User: The target is choline-phosphate cytidylyltransferase from Ecdysozoa.

Target sequence: MSTEHRKRIIKTSTDPDNEVFRKTRNIDNTSSSRCSKAERYGTVESPNRLALIKPAPYSDDPEVIAQRACIDYSQKITLEMARSGKAGRPVRVFADGVYDLFHYGHANQLLQAKCAFPNVYLIVGVCGDAETLKYKGRTVTSENERYEGVRHCRYVDEVYRNAPWFCTVEFLKNLKVFVL

Starting minibinder sequence: GPKLSLTFTVEETESKYSGEISYFLEIILTVEDDDGDIEEYEFDFNVANKETVQELIDFFQENLDEELAN

This is the structural model for those sequences.
Amino acid sequence: MSTEHRKRIIKTSTDPDNEVFRKTRNIDNTSSSRCSKAERYGTVESPNRLALIKPAPYSDDPEVIAQRACIDYSQKITLEMARSGKAGRPVRVFADGVYDLFHYGHANQLLQAKCAFPNVYLIVGVCGDAETLKYKGRTVTSENERYEGVRHCRYVDEVYRNAPWFCTVEFLKNLKVFVL
Amino acid sequence: GPKLSLTFTVEETESKYSGEISYFLEIILTVEDDDGDIEEYEFDFNVANKETVQELIDFFQENLDEELAN
Repeated sequence: MSTEHRKRIIKTSTDPDNEVFRKTRNIDNTSSSRCSKAERYGTVESPNRLALIKPAPYSDDPEVIAQRACIDYSQKITLEMARSGKAGRPVRVFADGVYDLFHYGHANQLLQAKCAFPNVYLIVGVCGDAETLKYKGRTVTSENERYEGVRHCRYVDEVYRNAPWFCTVEFLKNLKVFVL
Repeated sequence: GPKLSLTFTVEETESKYSGEISYFLEIILTVEDDDGDIEEYEFDFNVANKETVQELIDFFQENLDEELAN
């Protein structure tokens, strides 16, 4: 949950199909991606529980770097392919935040991002202490505690430590992020 | 088939600690399925300046346009 105070300037991007009224959201549970961590789908406990309880890796872990390098980002995923589950690879989605005192509100927000498409690989950027102090103020927990909190959330596939406070296209392209 | 649209909302913010002006970009993906039901997914970003806000908007709109062109 954000503690930001903002002056609101609403500028609406118009598209040709904006006449439809909003209803309730549908949220479908989606299985986890093919990331390097061990994942389980409601089955019998394995003999090596530590191998099944590893939290999400970091973006700069060697295996994550290698997996990202193998993605052919020039092969675009259309929004229809992403929605229909026919993309041929997981849809890479990015969310960021401070995530101080990680709680169910944070987890629900990440669940929504994980469920935006049937096959999502969710990358969560966690801001470091220095930029958070500069732009938002002091946190209760340290950055390392915040990284650990987020990486233990079941919806998170990867944590980007010390995420930049301000997002750019170059940053998203470097992580091979798909349409959000 | 389903109809897809993107809506962009920009808010100006001021850090109470640095005093700097920055922007909050909200992107809403709206999906209308074949039954007429609507789903919305929201993605938010802090952005340093208006030029970068426009670059991000162009980036997400370009991906939607590429889908339509295919």

All structures and binding effects discussed here are predicted rather than measured. What does the binder mutation D44V do?

Advisor: D44V comes out ahead in the prediction and becomes the incumbent, the design that further mutations build on. On strand 3, both Asp44 and Val44 only graze target Asp96, so removing a negative charge near another may help. The pose also shifts, bringing binder Leu6 against target Leu180 and binder Leu29 against target Leu79.

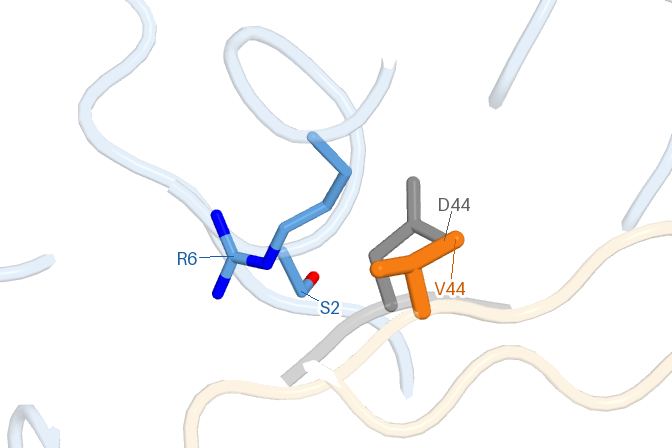
D44V with target Ser2 and Arg6, showing the old side chain in gray, the new in orange and target residues in blue. Throughout, dashed lines are the polar contacts of just the one model drawn; the discussion ignores those that don't recur across predictions.

User: What about E20F, I27M, A48I and E67Y together?

Advisor: This mutant scores below the incumbent. On strand 2, Phe20 rests against target Tyr135 and Phe166 but loses glutamate's hydrogen bond to Tyr135, while Met27 gives up a faint contact with target Leu180. Loop residue Ile48 still meets target Phe166, and helix residue Tyr67 trades a like-charge approach to target Glu80 for packing against Thr78. The lost hydrogen bond may matter, but no mutation is isolated.

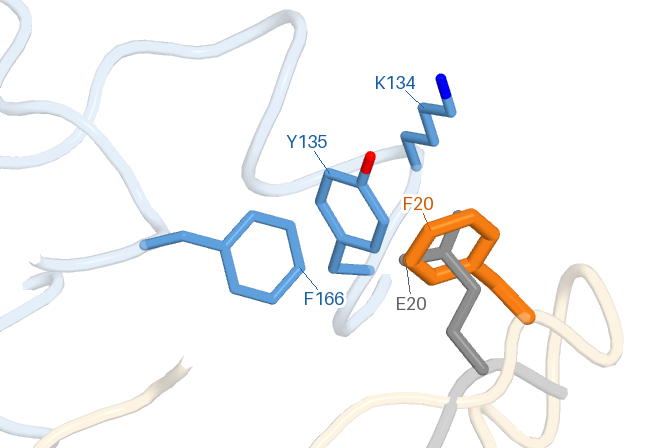
E20F with target Lys134, Tyr135 and Phe166.

User: And P2E, E12Q, E40V and N63Y?

Advisor: The combination is predicted to be deleterious. In a different pose, Glu2 forms a salt bridge with target Arg83, and Val40 pairs its backbone with target Arg8. Tyr63 keeps target Phe178, adds Leu180 and hydrogen-bonds to the Leu79 backbone. Gln12 loses a marginal contact with target Ile10. These changes, mostly gains, do not explain the result.

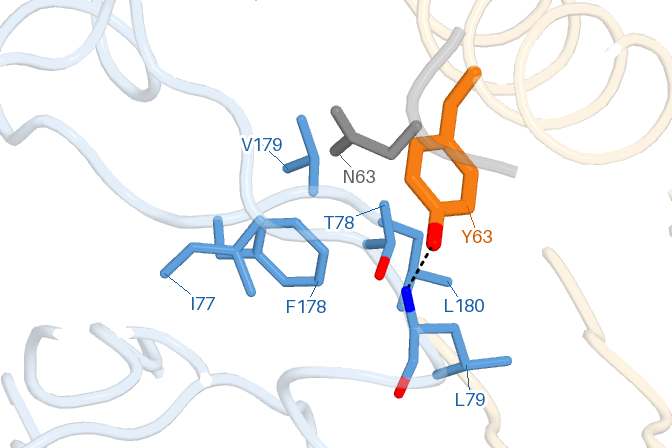
N63Y with target Leu79, Phe178 and Leu180.

User: How does E67S fare?

Advisor: It is predicted to be neutral and is not kept. Serine removes the helix's negative charge near target Glu80 but finds no stable partner, and binder Ser18 loses its contact with target Lys134.

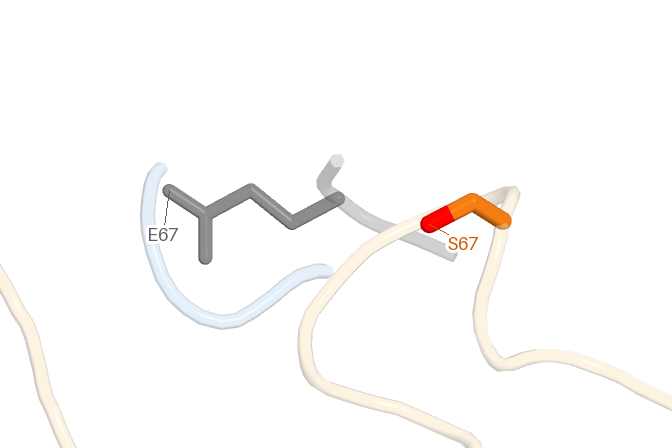
E67S, with the old binder overlaid on the new pose and no target residue near enough to draw.

User: What happens with F24Q, F45A, L56V and F59Y?

Advisor: The mutant comes out behind in the prediction. Gln24 loses target Arg6. On strand 3, Ala45 meets target Leu180 but gives up the ring's contacts with Phe94, Cys167 and Val179. In the helix, Val56 only brushes target Cys167, Thr168 and Val169, where leucine packs, while Tyr59 keeps its packing and hydrogen-bonds to the target Val177 backbone. Lost hydrophobic bulk is a plausible cause, though the mutations cannot be separated.

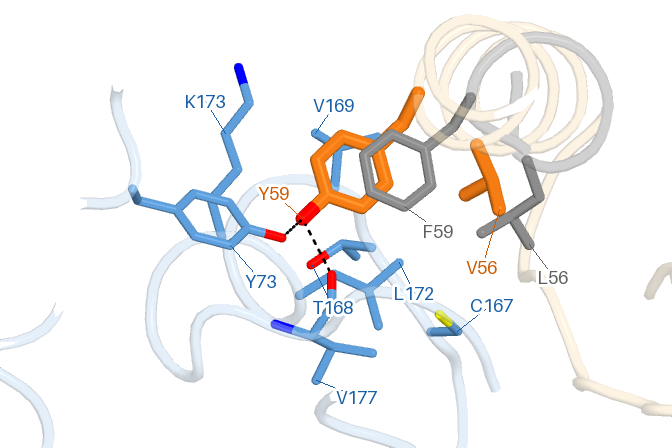
F59Y and L56V with target Cys167, Val169, Lys173 and Val177.

User: And E11R, Y41L, F43Y and L64Q?

Advisor: Together they score below the incumbent, which remains D44V. The binder adopts another pose. On strand 3, Leu41 moves from target Cys115 and Ala116 to Ile10 and Phe117, while Tyr43 leaves target Val93, Ala113 and Leu180 for Thr12 and the Phe178 backbone. Gln64 pairs its backbone with target Leu180, and Arg11 has no lasting contact. Added polarity may suit this nonpolar surface poorly.

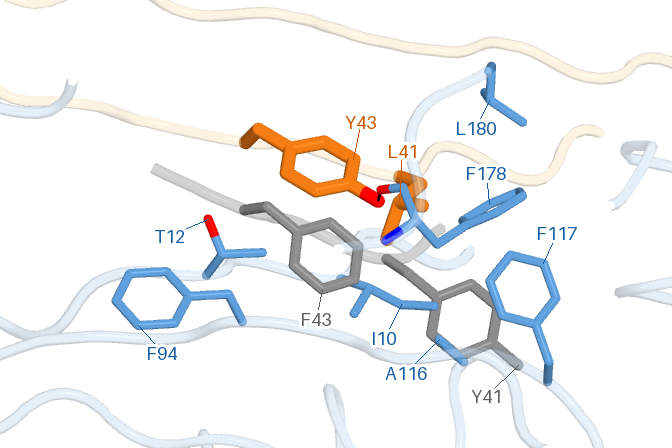
Y41L and F43Y with target Ile10, Thr12, Phe117 and Phe178.

User: What does E42T do?

Advisor: It scores about level with the incumbent, which stays. This strand 3 position exchanges backbone hydrogen bonding to target Gln109 and Gln112 for glancing contacts with Arg22, Lys23 and Gln112. Binder Asn63 gains target Val179, perhaps compensating.

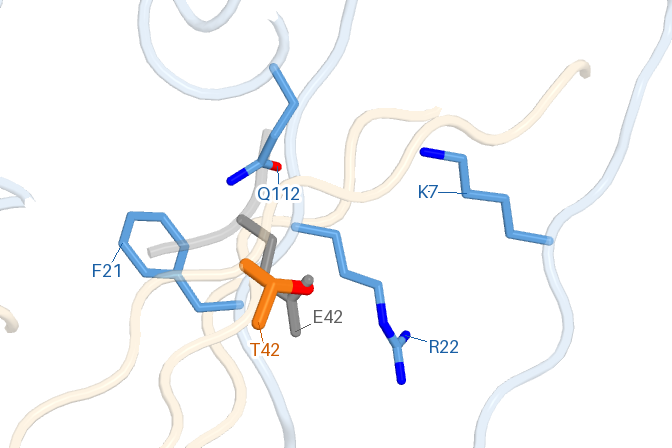
E42T with target Lys7, Phe21, Arg22 and Gln112.

User: How about F24M?

Advisor: The prediction is essentially unchanged, so Phe24 stays. Its ring, on strand 2, lies against target Arg6, whereas methionine only skims target Ser13. That ring contact appears dispensable.

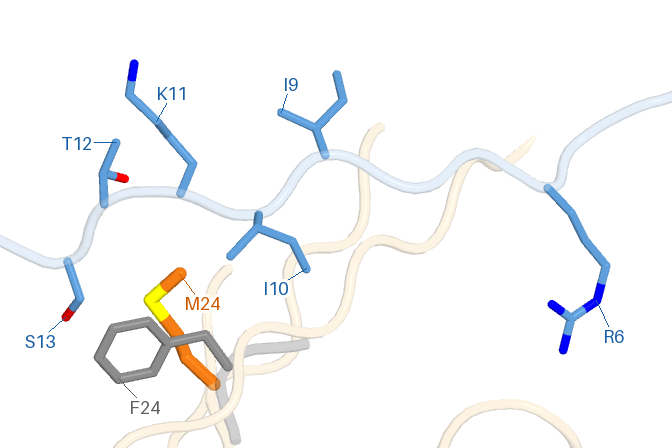
F24M with target Arg6, Ile10 and Ser13.

User: What about N63E?

Advisor: N63E is predicted to be beneficial and joins D44V in the incumbent. In the helix, Asn63 lies against target Phe178, while Glu63 forms a salt bridge with target Lys76 and contacts Val179 and Leu180. The longer, charged side chain plausibly suits a lysine bordering a hydrophobic patch. Packing also rearranges elsewhere: binder Leu29 replaces Leu6 against target Leu180, and binder Phe45 gains target Leu172.

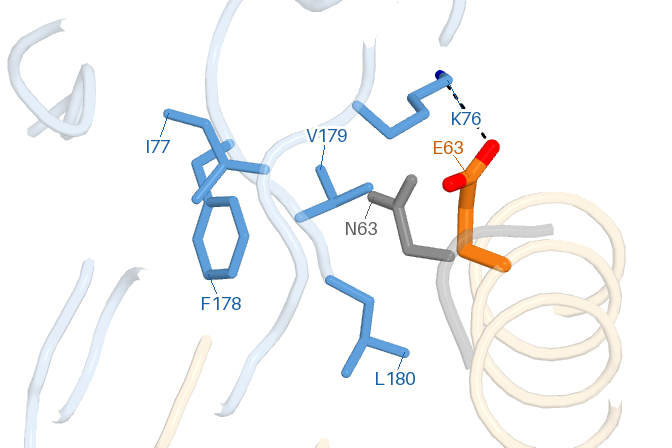
N63E with target Lys76, Phe178, Val179 and Leu180.

User: What does F59Y do alone?

Advisor: It is neutral in the prediction and is not carried forward. Either ring packs from the helix against target Val169, Lys173 and Val179, so the hydroxyl seems to add little.

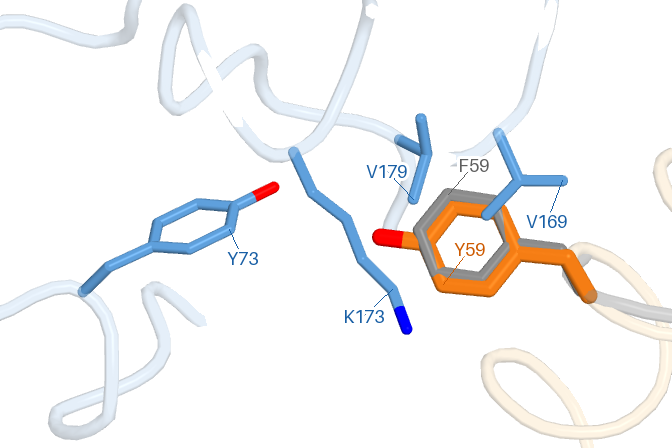
F59Y with target Tyr73, Val169, Lys173 and Val179.

User: And P2K?

Advisor: This mutant roughly ties the incumbent and is set aside. Loop residue Pro2 has no stable target contact. Lysine puts a positive charge near target Arg83 without evident cost, perhaps because the chain end can move.

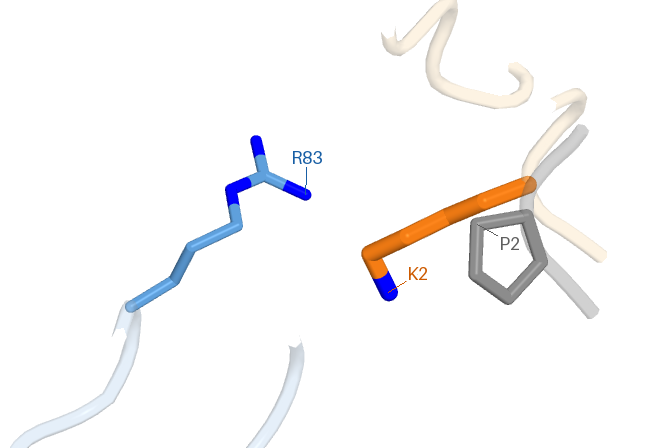
P2K with target Arg83.

User: How does T52A compare?

Advisor: It scores about the same, so Thr52 remains. Alanine loses the helix's contact with target Thr168, while in the shifted pose binder Ile38 meets target His5 and pairs its backbone with Glu4 and Arg6. Loss and gain may cancel.

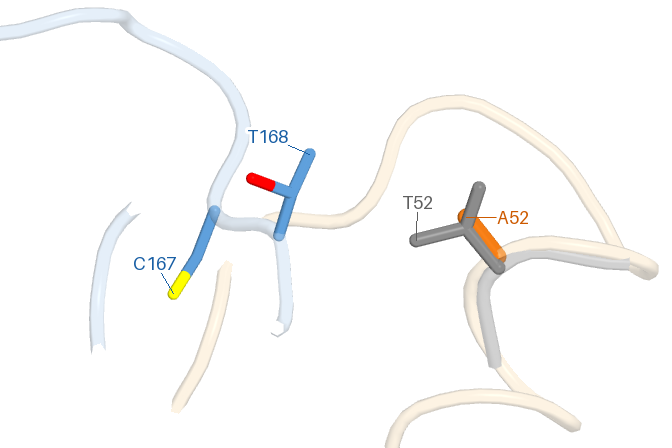
T52A with target Cys167 and Thr168.

User: What about I28V?

Advisor: I28V is predicted to be neutral and is not retained. Neither side chain at this strand 2 position consistently touches the target, which fits the lack of effect.

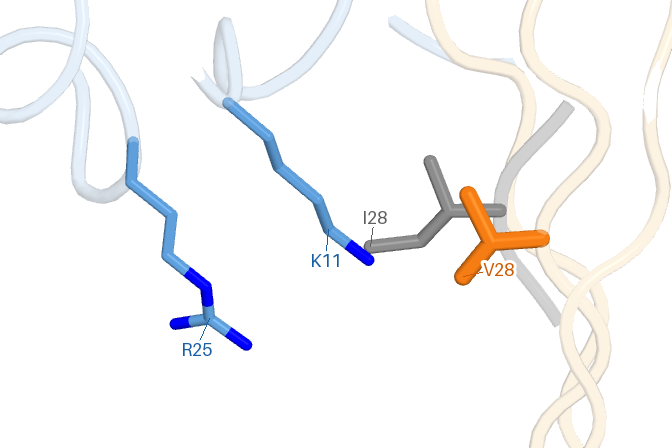
I28V with target Lys11 and Arg25.

User: And V44L?

Advisor: It comes out even in the prediction, leaving Val44 in place. Valine has no persistent contact in the incumbent, whereas leucine lies against target Arg8 and pairs its backbone with Ile10. Binder Glu39 gains a salt bridge to target Lys7, and binder Glu40 engages target His5 and Arg6. The contacts do not explain why no benefit follows.

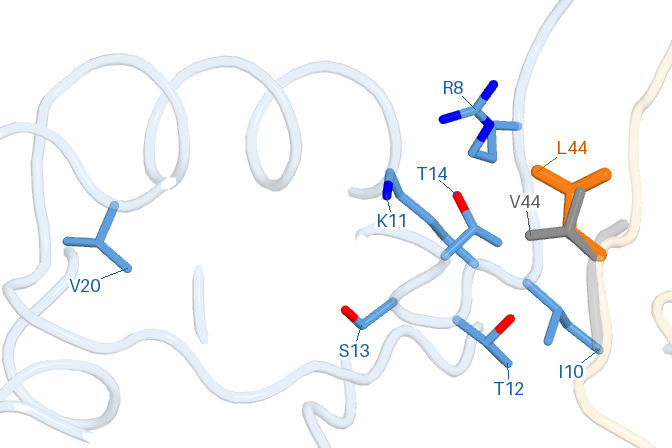
V44L with target Arg8, Ile10 and their neighbors.

User: What does S22A do?

Advisor: It scores on a par with the incumbent and is dropped. Both small side chains on strand 2 touch target Phe166, suggesting the hydroxyl is unnecessary. Binder Tyr17 loses its hydrogen bond to the target Lys136 backbone, and binder Glu20 its packing against target Tyr135.

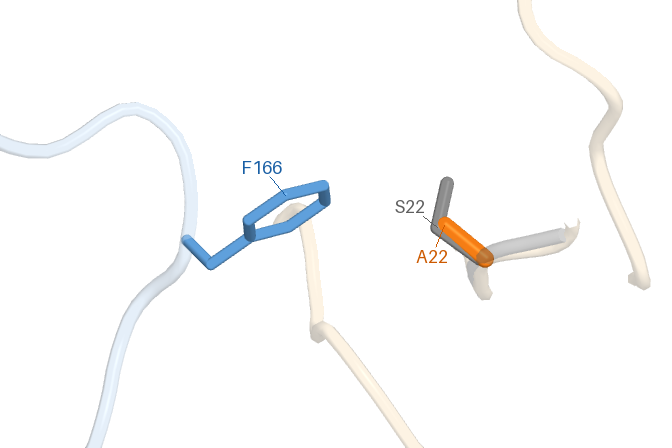
S22A with target Phe166, the old binder overlaid on the new pose.

User: What about I38V, F43W, L56F and N70Q?

Advisor: This mutant scores above the incumbent and replaces it. On strand 3, Trp43 packs against target Ile10 and Val179, which phenylalanine only grazes. Val38 gains contact with target His5 and backbone pairing with Glu4 and Arg6, although the neutral T52A mutant shows those too. In the helix, Phe56 extends leucine's contact with target Val169 to Cys167, Thr168 and Leu172. Position 70 stays off the interface.

Elsewhere, binder Asn46 gains a hydrogen bond to the target Trp165 backbone, and binder Thr52 loses target Thr168. The larger rings may fill the hydrophobic surface better, but no single mutation can take the credit.

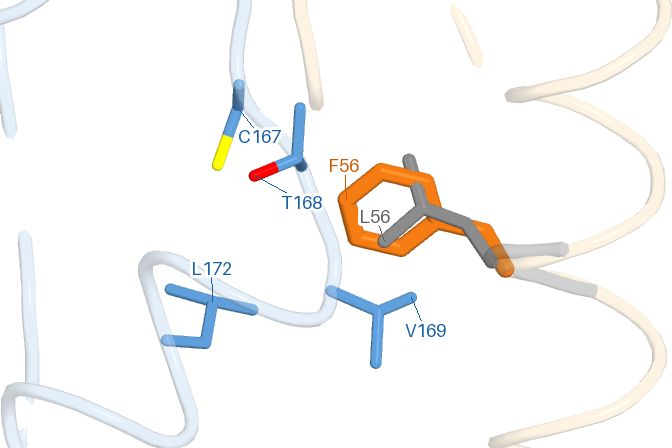
L56F with target Cys167, Thr168, Val169 and Leu172.

User: Which design is best overall?

Advisor: The one carrying I38V, F43W, D44V, L56F, N63E and N70Q. It scores far above the starting design, and its interface is predicted with confidence.

Final sequence: GPKLSLTFTVEETESKYSGEISYFLEIILTVEDDDGDVEEYEWVFNVANKETVQEFIDFFQEELDEELAQ

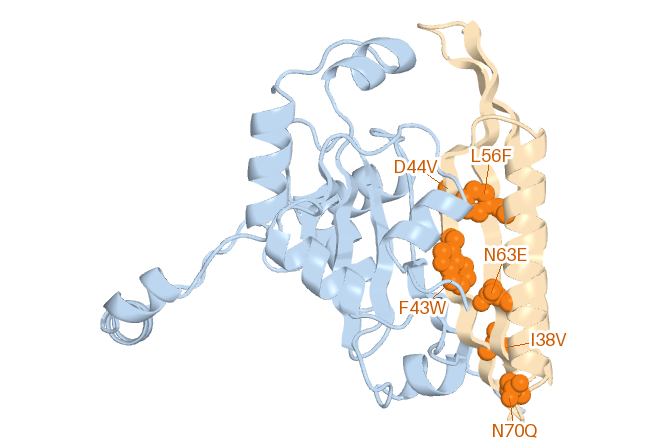
The final complex, with the target pale blue, the binder pale orange and side chains that differ from the start as orange spheres.

User: What does this target want from a binder?

Advisor: The predictions favor large hydrophobic side chains at binder positions 43, 45, 56 and 59, covering target Ile10, Cys167, Val169, Leu172 and Val179. They favor glutamate at 63, facing target Lys76, and valine or leucine over aspartate at 44. Only at those two positions does a single mutation show a gain.

In the final model, binder Val38, Glu40 and Glu42 pair their backbones with the target strand from Glu4 to Ile10, binder Asn46 pairs with target Cys167, and binder Glu20 makes polar contacts with target Lys134 and Tyr135.

The predictions disfavor combinations that shrink binder positions 45 and 56, add polarity at 43 and 64, or make 20 nonpolar, although none of these changes is tested alone.